Engineer: The target is a Lysobacter amidase immunity protein of the type VI secretion system, and the binder is a 68-residue minibinder.

Target sequence: MIRLALLMAALGMATDADATTTEARLTLKKWGLAHCVATHVEGHREPGGAAMAGYFQTGSHQSEEAYRNVRSFFDAWVVERPSVPKLPGTDLSLMTCINAYESPEYEQVVREQDRFL

Starting binder: DLEKEFKGMTFKELLIKAFKALIEKNKKGKPIEVFGEPQNFKNPAEIYLFLKDFDKDSLIKLLLEIFS

Computed backbone of the complex, before any changes:
């Protein structure tokens, strides 16, 4: 009885600390996708901007550098690694944003911003 | 001293404060100028998108203009 309760309390404390950092990273990660949509997906400035505002307000990163680094990642990705359609006139900018968001490179960029928490 | 207060704040705190202040000005229908330039914010997303590119020093300058 007591040993199980102590184990659950220890797990709860460690989980809370990891959960706080995990939640902060996820919120910044979503902010970056919203930036990509607002900036690089034609006609989506308002819904992308609204999402950016929401994730910024609920986020935990305190320094401009965190947001600049995330923004710079997407801006570079869109130029260097766009999704290329087979048919002329097809716009794959949303797919480009989603591919950047899912990349292991982006996961690393987001983890690097922990120093701004 | 407002300037001392703002200089002690983080970028996140300054941007949120400016965002809320401009929402309130916009809600009241007051003409909004930022550094001498008229602004017409159609919704809160446009206010955020306007502010997101400011650095900390520019946000402090803006807040001093609003609250001084």
């Amino acid at each position: 009885m007591i040993r199980l309760a102590l184990l659950m309390a220890a797990l709860g404390m460690a989980t809370d600390a990891d959960a706080t950092t995990t939640e902060a990273r996820l919120t910044l990660k979503k902010w970056g996708l919203a930036h990509c949509v607002a900036t690089h997906v034609e006609g989506h400035r308002e819904p992308g901007g609204a999402a950016m505002a929401g994730y910024f307000q609920t986020g935990s990163h305190q320094s401009e550098e965190a947001y600049r680094n995330v923004r710079s990642f997407f801006d570079a990705w869109v130029v260097e690694r766009p999704s290329v359609p087979k048919l002329p006139g097809t716009d794959l900018s949303l797919m480009t944003c989603i591919n950047a968001y899912e990349s292991p490179e982006y996961e690393q960029v987001v983890r690097e911003q922990d120093r701004f928490l | 001293d407002l300037e001392k207060e703002f200089k002690g704040m983080t970028f996140k705190e300054l941007l949120i404060k400016a965002f809320k202040a401009l929402i309130e000005k916009n809600k009241k229908g007051k003409p909004i100028e930022v550094f001498g330039e008229p602004q017409n914010f159609k919704n809160p997303a446009e206010i955020y998108l306007f502010l997101k590119d400011f650095d900390k020093d520019s946000l402090i300058k803006l807040l001093l203009e609003i609250f001084s």

Where do they meet?

Analyst: On a mostly helical site that includes the target's Gly59 to Ser63 loop, faced by the binder's second and third helices. Every structure and outcome here is a computed prediction, with no laboratory measurement behind it. Each round mutates the incumbent, the best binder so far, and only an improvement replaces it.

Engineer: What do Leu15 to Asp and Leu49 to Met do to the interaction?

Analyst: They loosen it, in the prediction. Met49 keeps leucine's contacts with target Arg45 and Gly49 and adds Met52. Asp15 still meets target Phe56, but puts a charge against that aromatic ring. That is a plausible cost, though the mutations aren't separated.

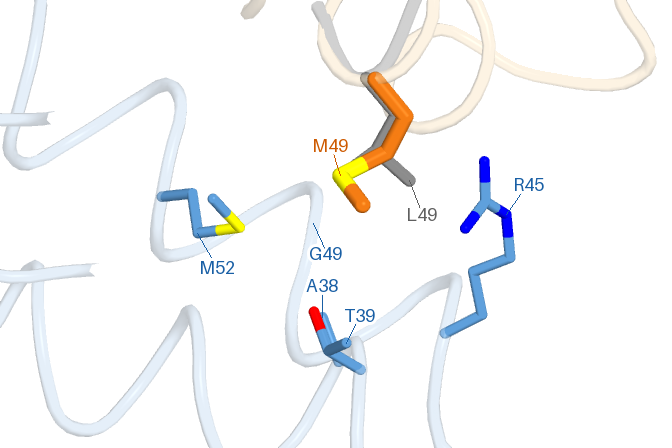
Leu49 to Met, old side chain gray and new orange, with target residues including Arg45, Gly49 and Met52 in blue. Only one of the repeated predictions is pictured each time, with dashes for its possible hydrogen bonds; only those that persist from model to model count as bonds in the text.

Engineer: Is Glu13 to Asp neutral for binding?

Analyst: Yes, it is predicted to be. Neither acid makes a lasting contact with the target.

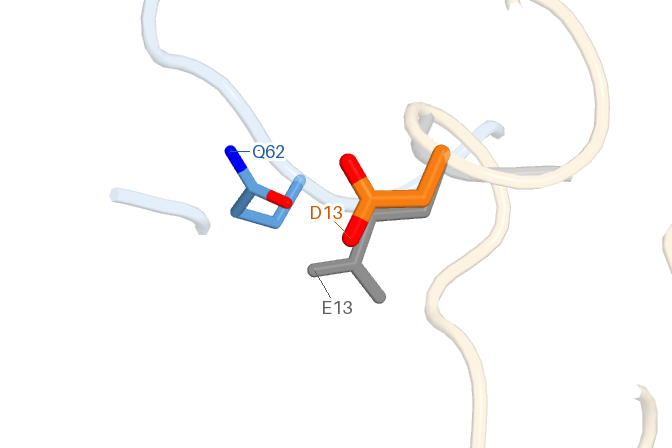
Glu13 to Asp, with target Gln62.

Engineer: With Ile16 to Leu as the only difference, would binding remain the same?

Analyst: No, predicted binding increases, making this the incumbent. Both isomers touch target Phe56 and Gln57, and leucine's branching may fit better. The contacts don't explain the gain: binder Lys12 loses a hydrogen bond to target Gln57, and binder Glu46 its salt bridge to target Arg45.

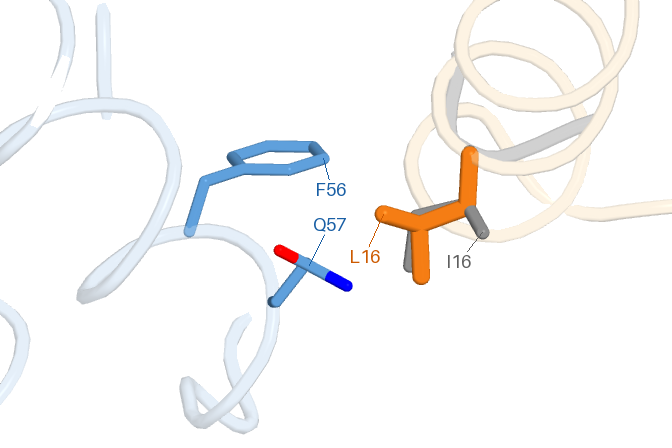
Ile16 to Leu, with target Phe56 and Gln57.

Engineer: Rate Lys12 to Glu, Ala45 to Pro and Leu49 to Gln: helps, hurts, or neutral?

Analyst: The set hurts predicted binding badly, leaving no reliable placement for the binder. Lys12 normally hydrogen-bonds to the backbone of target Phe56 and Gly59, and glutamate's side chain cannot donate such bonds. Proline may disturb the third helix, and glutamine makes a hydrophobic contact polar. Any could contribute.

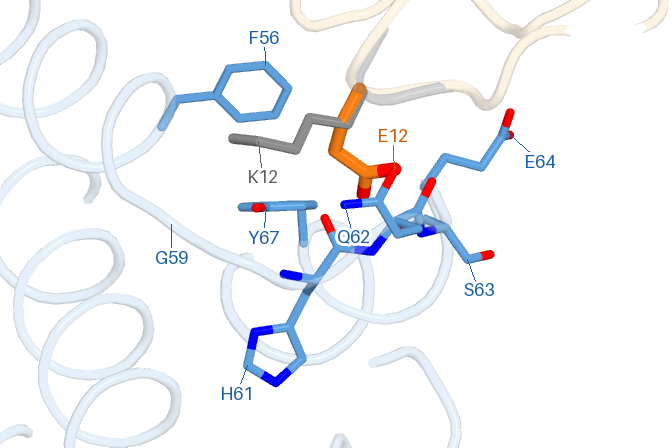
Lys12 to Glu laid onto the incumbent's pose, with target Phe56, Gly59 and Gln62.

Engineer: What does Leu15 to Arg do to the interaction?

Analyst: It loosens the modelled interaction. Arginine still touches target Phe56, but binder Thr10 and Phe11 lose their hydrogen bonds to target Gln62. A charge here may shift the helix against the target loop.

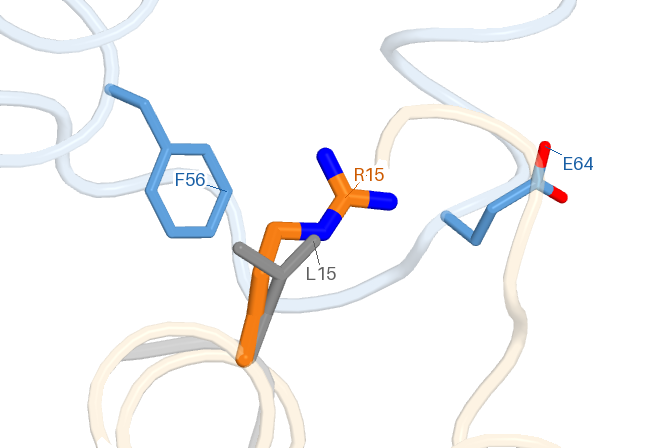
Leu15 to Arg, with target Phe56 and Glu64.

Engineer: Are Phe11 to Lys and Glu13 to Val neutral together?

Analyst: No, they are predicted to be very detrimental. Lys11 forms a salt bridge with target Glu64 but gives up the ring's contacts with target Phe56 and Ser63, and the backbone bond to Gln62. Position 13 only grazes the target either way, so losing the ring is the likelier cause.

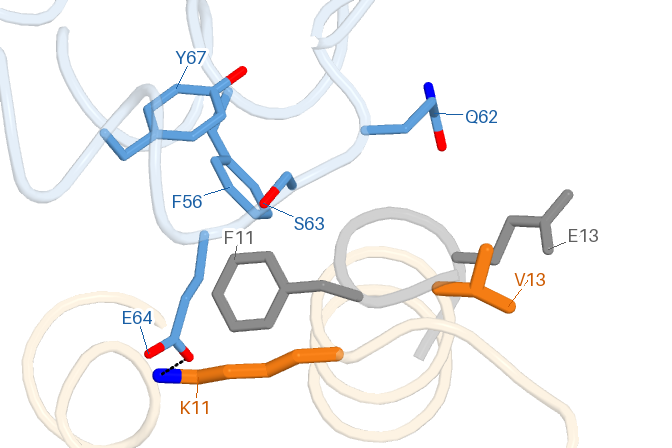
Phe11 to Lys and Glu13 to Val, with target Phe56, Gln62 and Glu64.

Engineer: With just Tyr48 to Phe and Asp55 to Ser, would binding stay the same?

Analyst: No, computed binding increases, and both enter the incumbent. Phe48 gives up tyrosine's hydrogen bond to target Trp31 but stays against Met52, Ala53 and Phe56, suggesting the hydroxyl is dispensable. Position 55 still only brushes target Glu64, and binder Glu46 regains its salt bridge. Neither mutation can take sole credit.

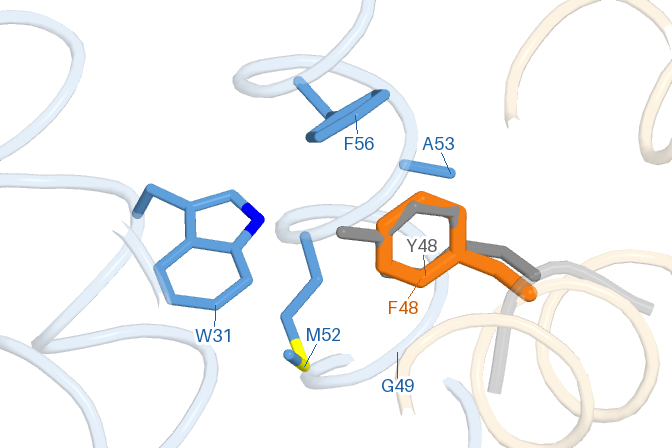
Tyr48 to Phe, with target Trp31, Met52, Ala53 and Phe56.

Engineer: How do you rate Gly8 to Lys, Leu16 to Ile and Phe19 to Tyr?

Analyst: Neutral, as modelled. Position 8 stays off the interface, Ile16 keeps leucine's partners, and Tyr19 reaches target Gln57 as well as Ala53. Since isoleucine alone fares worse than leucine, the other mutations may offset it.

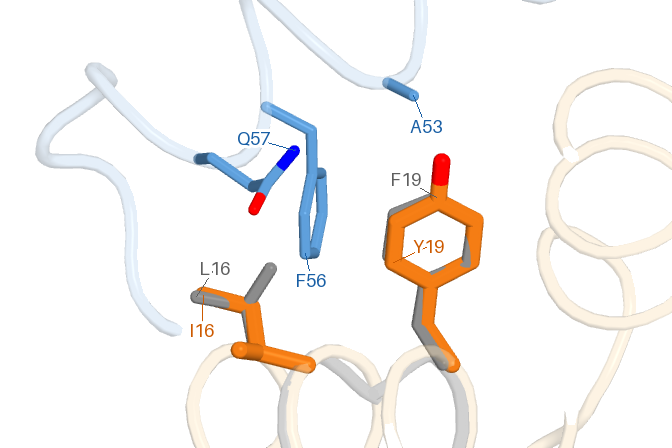
Leu16 to Ile and Phe19 to Tyr, with target Ala53, Phe56 and Gln57.

Engineer: What do Asn43 to Ala, Phe48 to Met and Asp53 to Asn do?

Analyst: They greatly loosen the predicted interaction. Ala43 nearly loses touch with target Glu46, Met48 meets the same partners without a rigid ring, and Asn53 reduces a salt bridge with target Arg71 to a hydrogen bond. The blame could be shared.

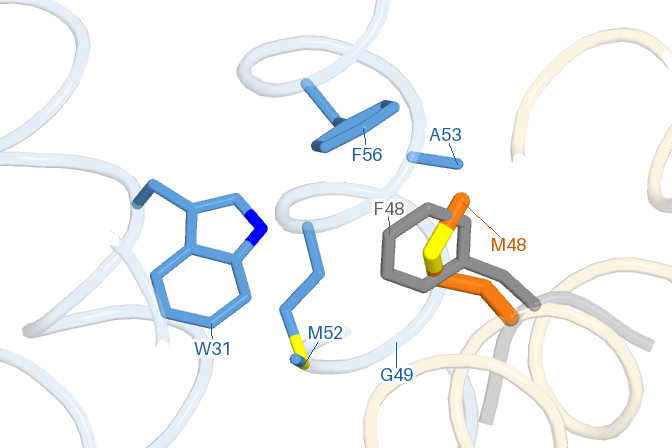
Phe48 to Met, with target Met52, Ala53 and Phe56.

Engineer: Are Leu15 to Gly, Lys52 to Val and Ser58 to Asp neutral?

Analyst: Yes, by the prediction. Gly15 largely lets go of target Phe56, Val52 lies against target Trp31 and Arg71 instead of Met52, and position 58 has no stable partner. Either the leucine is dispensable or another mutation compensates.

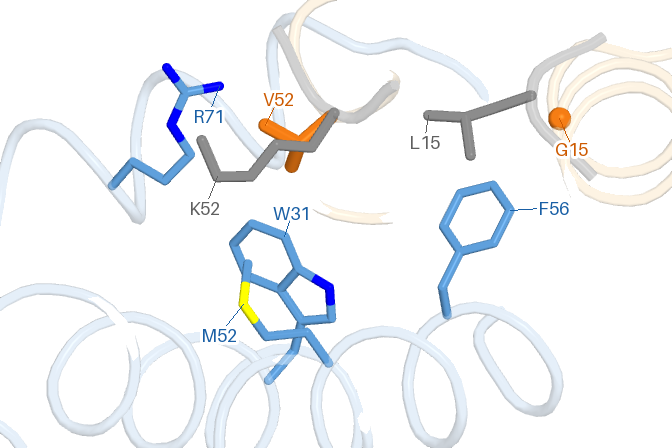
Lys52 to Val and Leu15 to Gly, with target Trp31, Met52, Phe56 and Arg71.

Engineer: With Leu15 to Gln alone, would binding hold?

Analyst: No, it is expected to fall sharply. Glutamine remains against target Phe56, but binder Phe11 and Lys12 lose their backbone bonds to target Gln62. Considering aspartate, arginine and glycine too, a polar side chain here seems costlier than none.

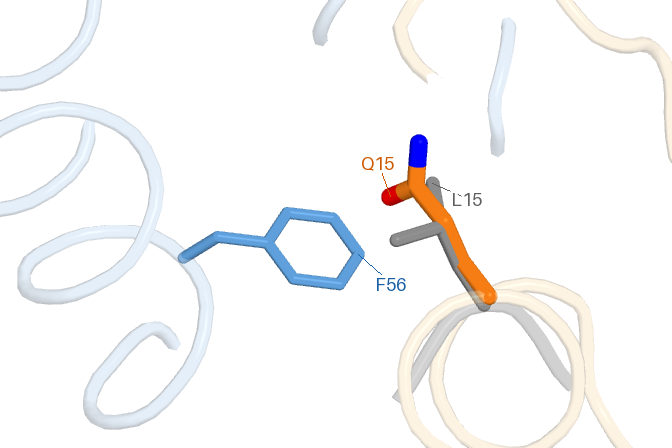
Leu15 to Gln, with target Phe56.

Engineer: Does Leu49 to Gln help, hurt, or neither?

Analyst: It hurts modelled binding severely. Glutamine keeps the contacts with target Arg45 and Gly49, while binder Lys52 loses a hydrogen bond to target Arg71. Burying an amide probably costs hydration that this patch cannot repay.

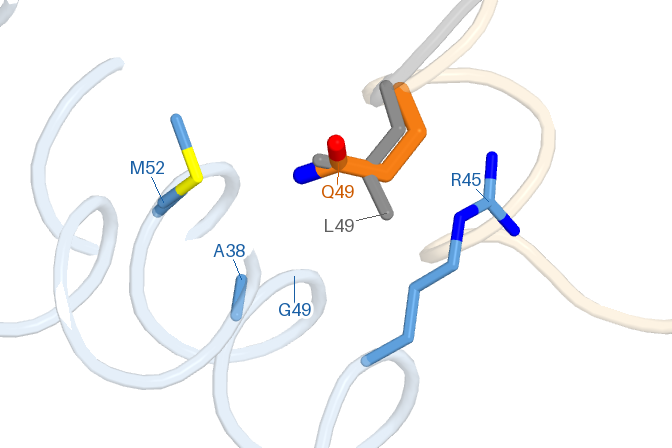
Leu49 to Gln, with target Arg45 and Gly49.

Engineer: Say what Phe11 to Leu does to the interaction.

Analyst: It loosens it drastically in the prediction, with no dependable bound arrangement. Phe11 spans target Phe56, Ser63, Glu64 and Tyr67. Leucine is hydrophobic too, so the ring's size and flatness appear to matter.

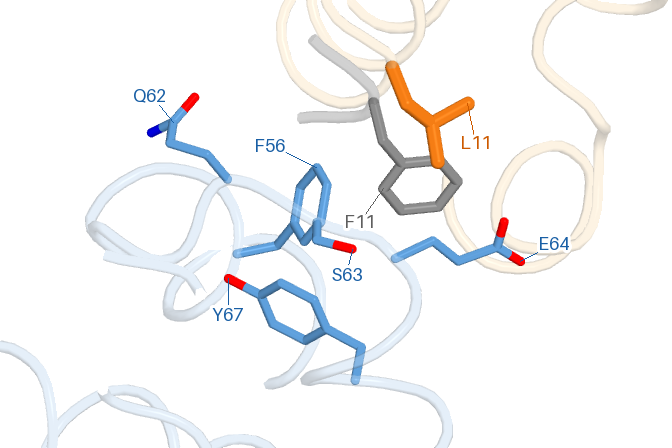
Phe11 to Leu, with target Phe56, Ser63, Glu64 and Tyr67.

Engineer: Are Leu16 to Asn, Leu49 to Met and Lys56 to Leu neutral?

Analyst: No, they are computed to be detrimental. Met49 adds target Ala38 and Met52, but Asn16 loses target Gln57, and Leu56 loses a backbone hydrogen bond to target Glu64. Those losses, or asparagine's polarity beside target Phe56, may outweigh the added packing.

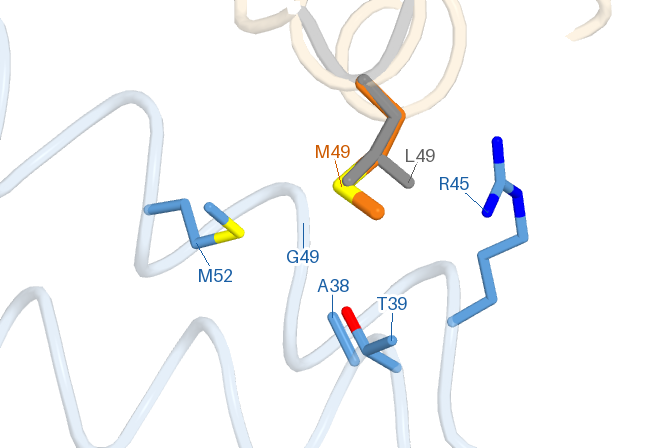
Leu49 to Met, with target Ala38, Arg45, Gly49 and Met52.

Engineer: If Phe48 to Leu were the only difference, would binding remain the same?

Analyst: No, predicted binding drops steeply, and the binder's position becomes uncertain. Leucine presumably cannot cover target Met52, Ala53 and Phe56 as a ring does, which also fits the round with methionine here.

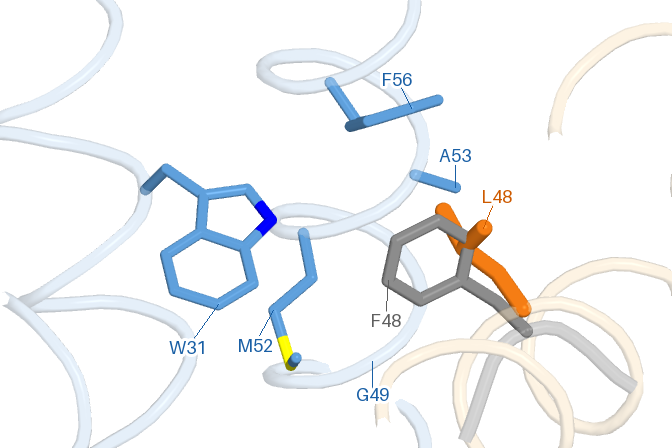
Phe48 to Leu, with target Met52, Ala53 and Phe56.

Engineer: Rate Glu13 to Thr with Glu46 to Tyr.

Analyst: Neutral, in the prediction. Position 13 remains peripheral. Tyr46 gives up the salt bridge to target Arg45 and rests against target Glu46, which gains a salt bridge from binder Lys42, perhaps an even trade.

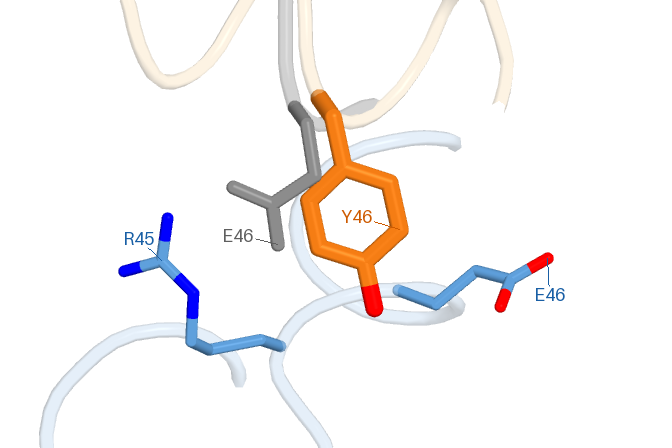
Binder Glu46 to Tyr, with target Arg45 and Glu46.

Engineer: What do Phe19 to Leu, Asn43 to Tyr and Ala45 to Ser do?

Analyst: They greatly loosen the computed interaction. Leu19 no longer reaches target Ala53. Tyr43 keeps contact with target Glu46, but Ser45 loses it, and the salt bridge to target Arg45 disappears. No single cause is isolated.

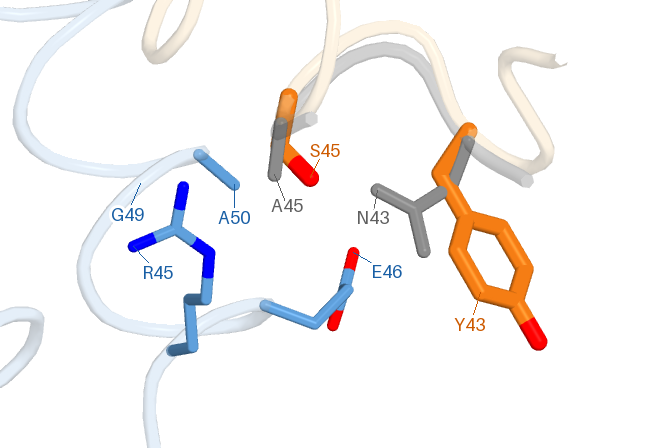
Ala45 to Ser and Asn43 to Tyr, with target Arg45, Glu46, Gly49 and Ala50.

Engineer: Are Phe19 to Tyr, Leu49 to Met and Asp53 to Glu neutral?

Analyst: No, they are predicted to be beneficial, and all join the incumbent. Tyr19 stays on target Ala53, Glu53 preserves the salt bridge to target Arg71, and Met49 extends to target Ala38 and Met52. That reach may help, but methionine also appears in losing combinations, so the credit goes to the set.

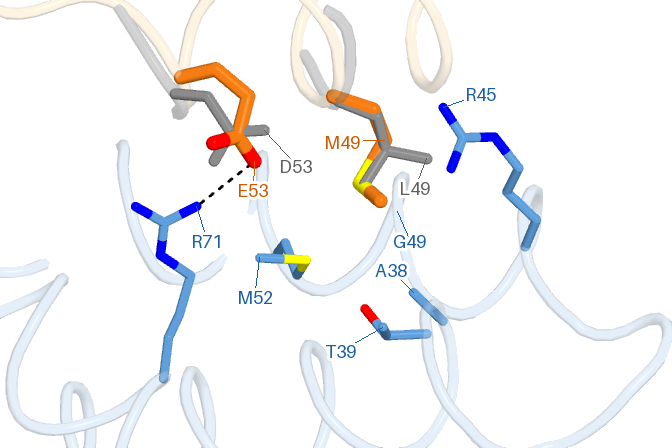
Leu49 to Met and Asp53 to Glu, with target Ala38, Met52 and Arg71.

Engineer: With only Glu33 to Ile, would binding stay the same?

Analyst: Yes, it is expected to. Neither side chain at this loop position steadily engages the target.

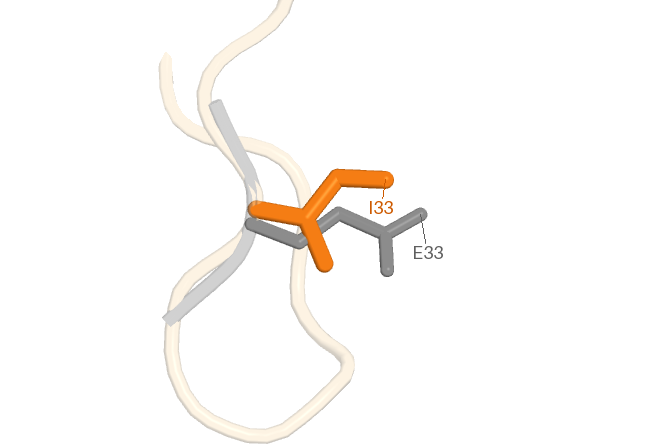
Glu33 to Ile, with no target residue near enough to draw.

Engineer: Which design is best overall?

Analyst: The one carrying Leu16, Tyr19, Phe48, Met49, Glu53 and Ser55. It is predicted to be far better than the start, with a confidently modelled interface.

Its sequence: DLEKEFKGMTFKELLLKAYKALIEKNKKGKPIEVFGEPQNFKNPAEIFMFLKEFSKDSLIKLLLEIFS

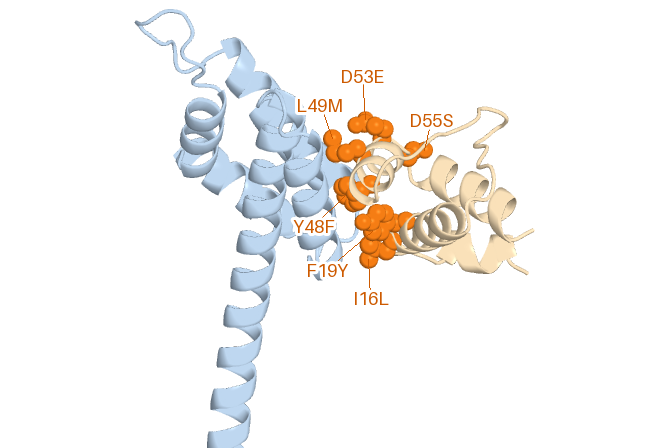
The final complex, target pale blue and binder pale orange, with side chains changed from the start as orange spheres.

Engineer: What does this target want from a binder?

Analyst: The predictions favor hydrophobic cover around target Phe56: aromatic rings at binder positions 11 and 48, leucine at 16, and a nonpolar residue at 15. They also favor leucine or methionine at 49, against target Arg45 and Gly49. The best designs keep binder residues 10 to 12 hydrogen-bonded to the target loop, a ring at 19, alanine at 45, and an acid at 53 facing target Arg71, though none of these is tested in isolation.

The predictions argue against polar side chains at binder positions 15 and 49, and against replacing the rings at 11 and 48, even with leucine. Positions 13 and 33 appear tolerant but show no gain.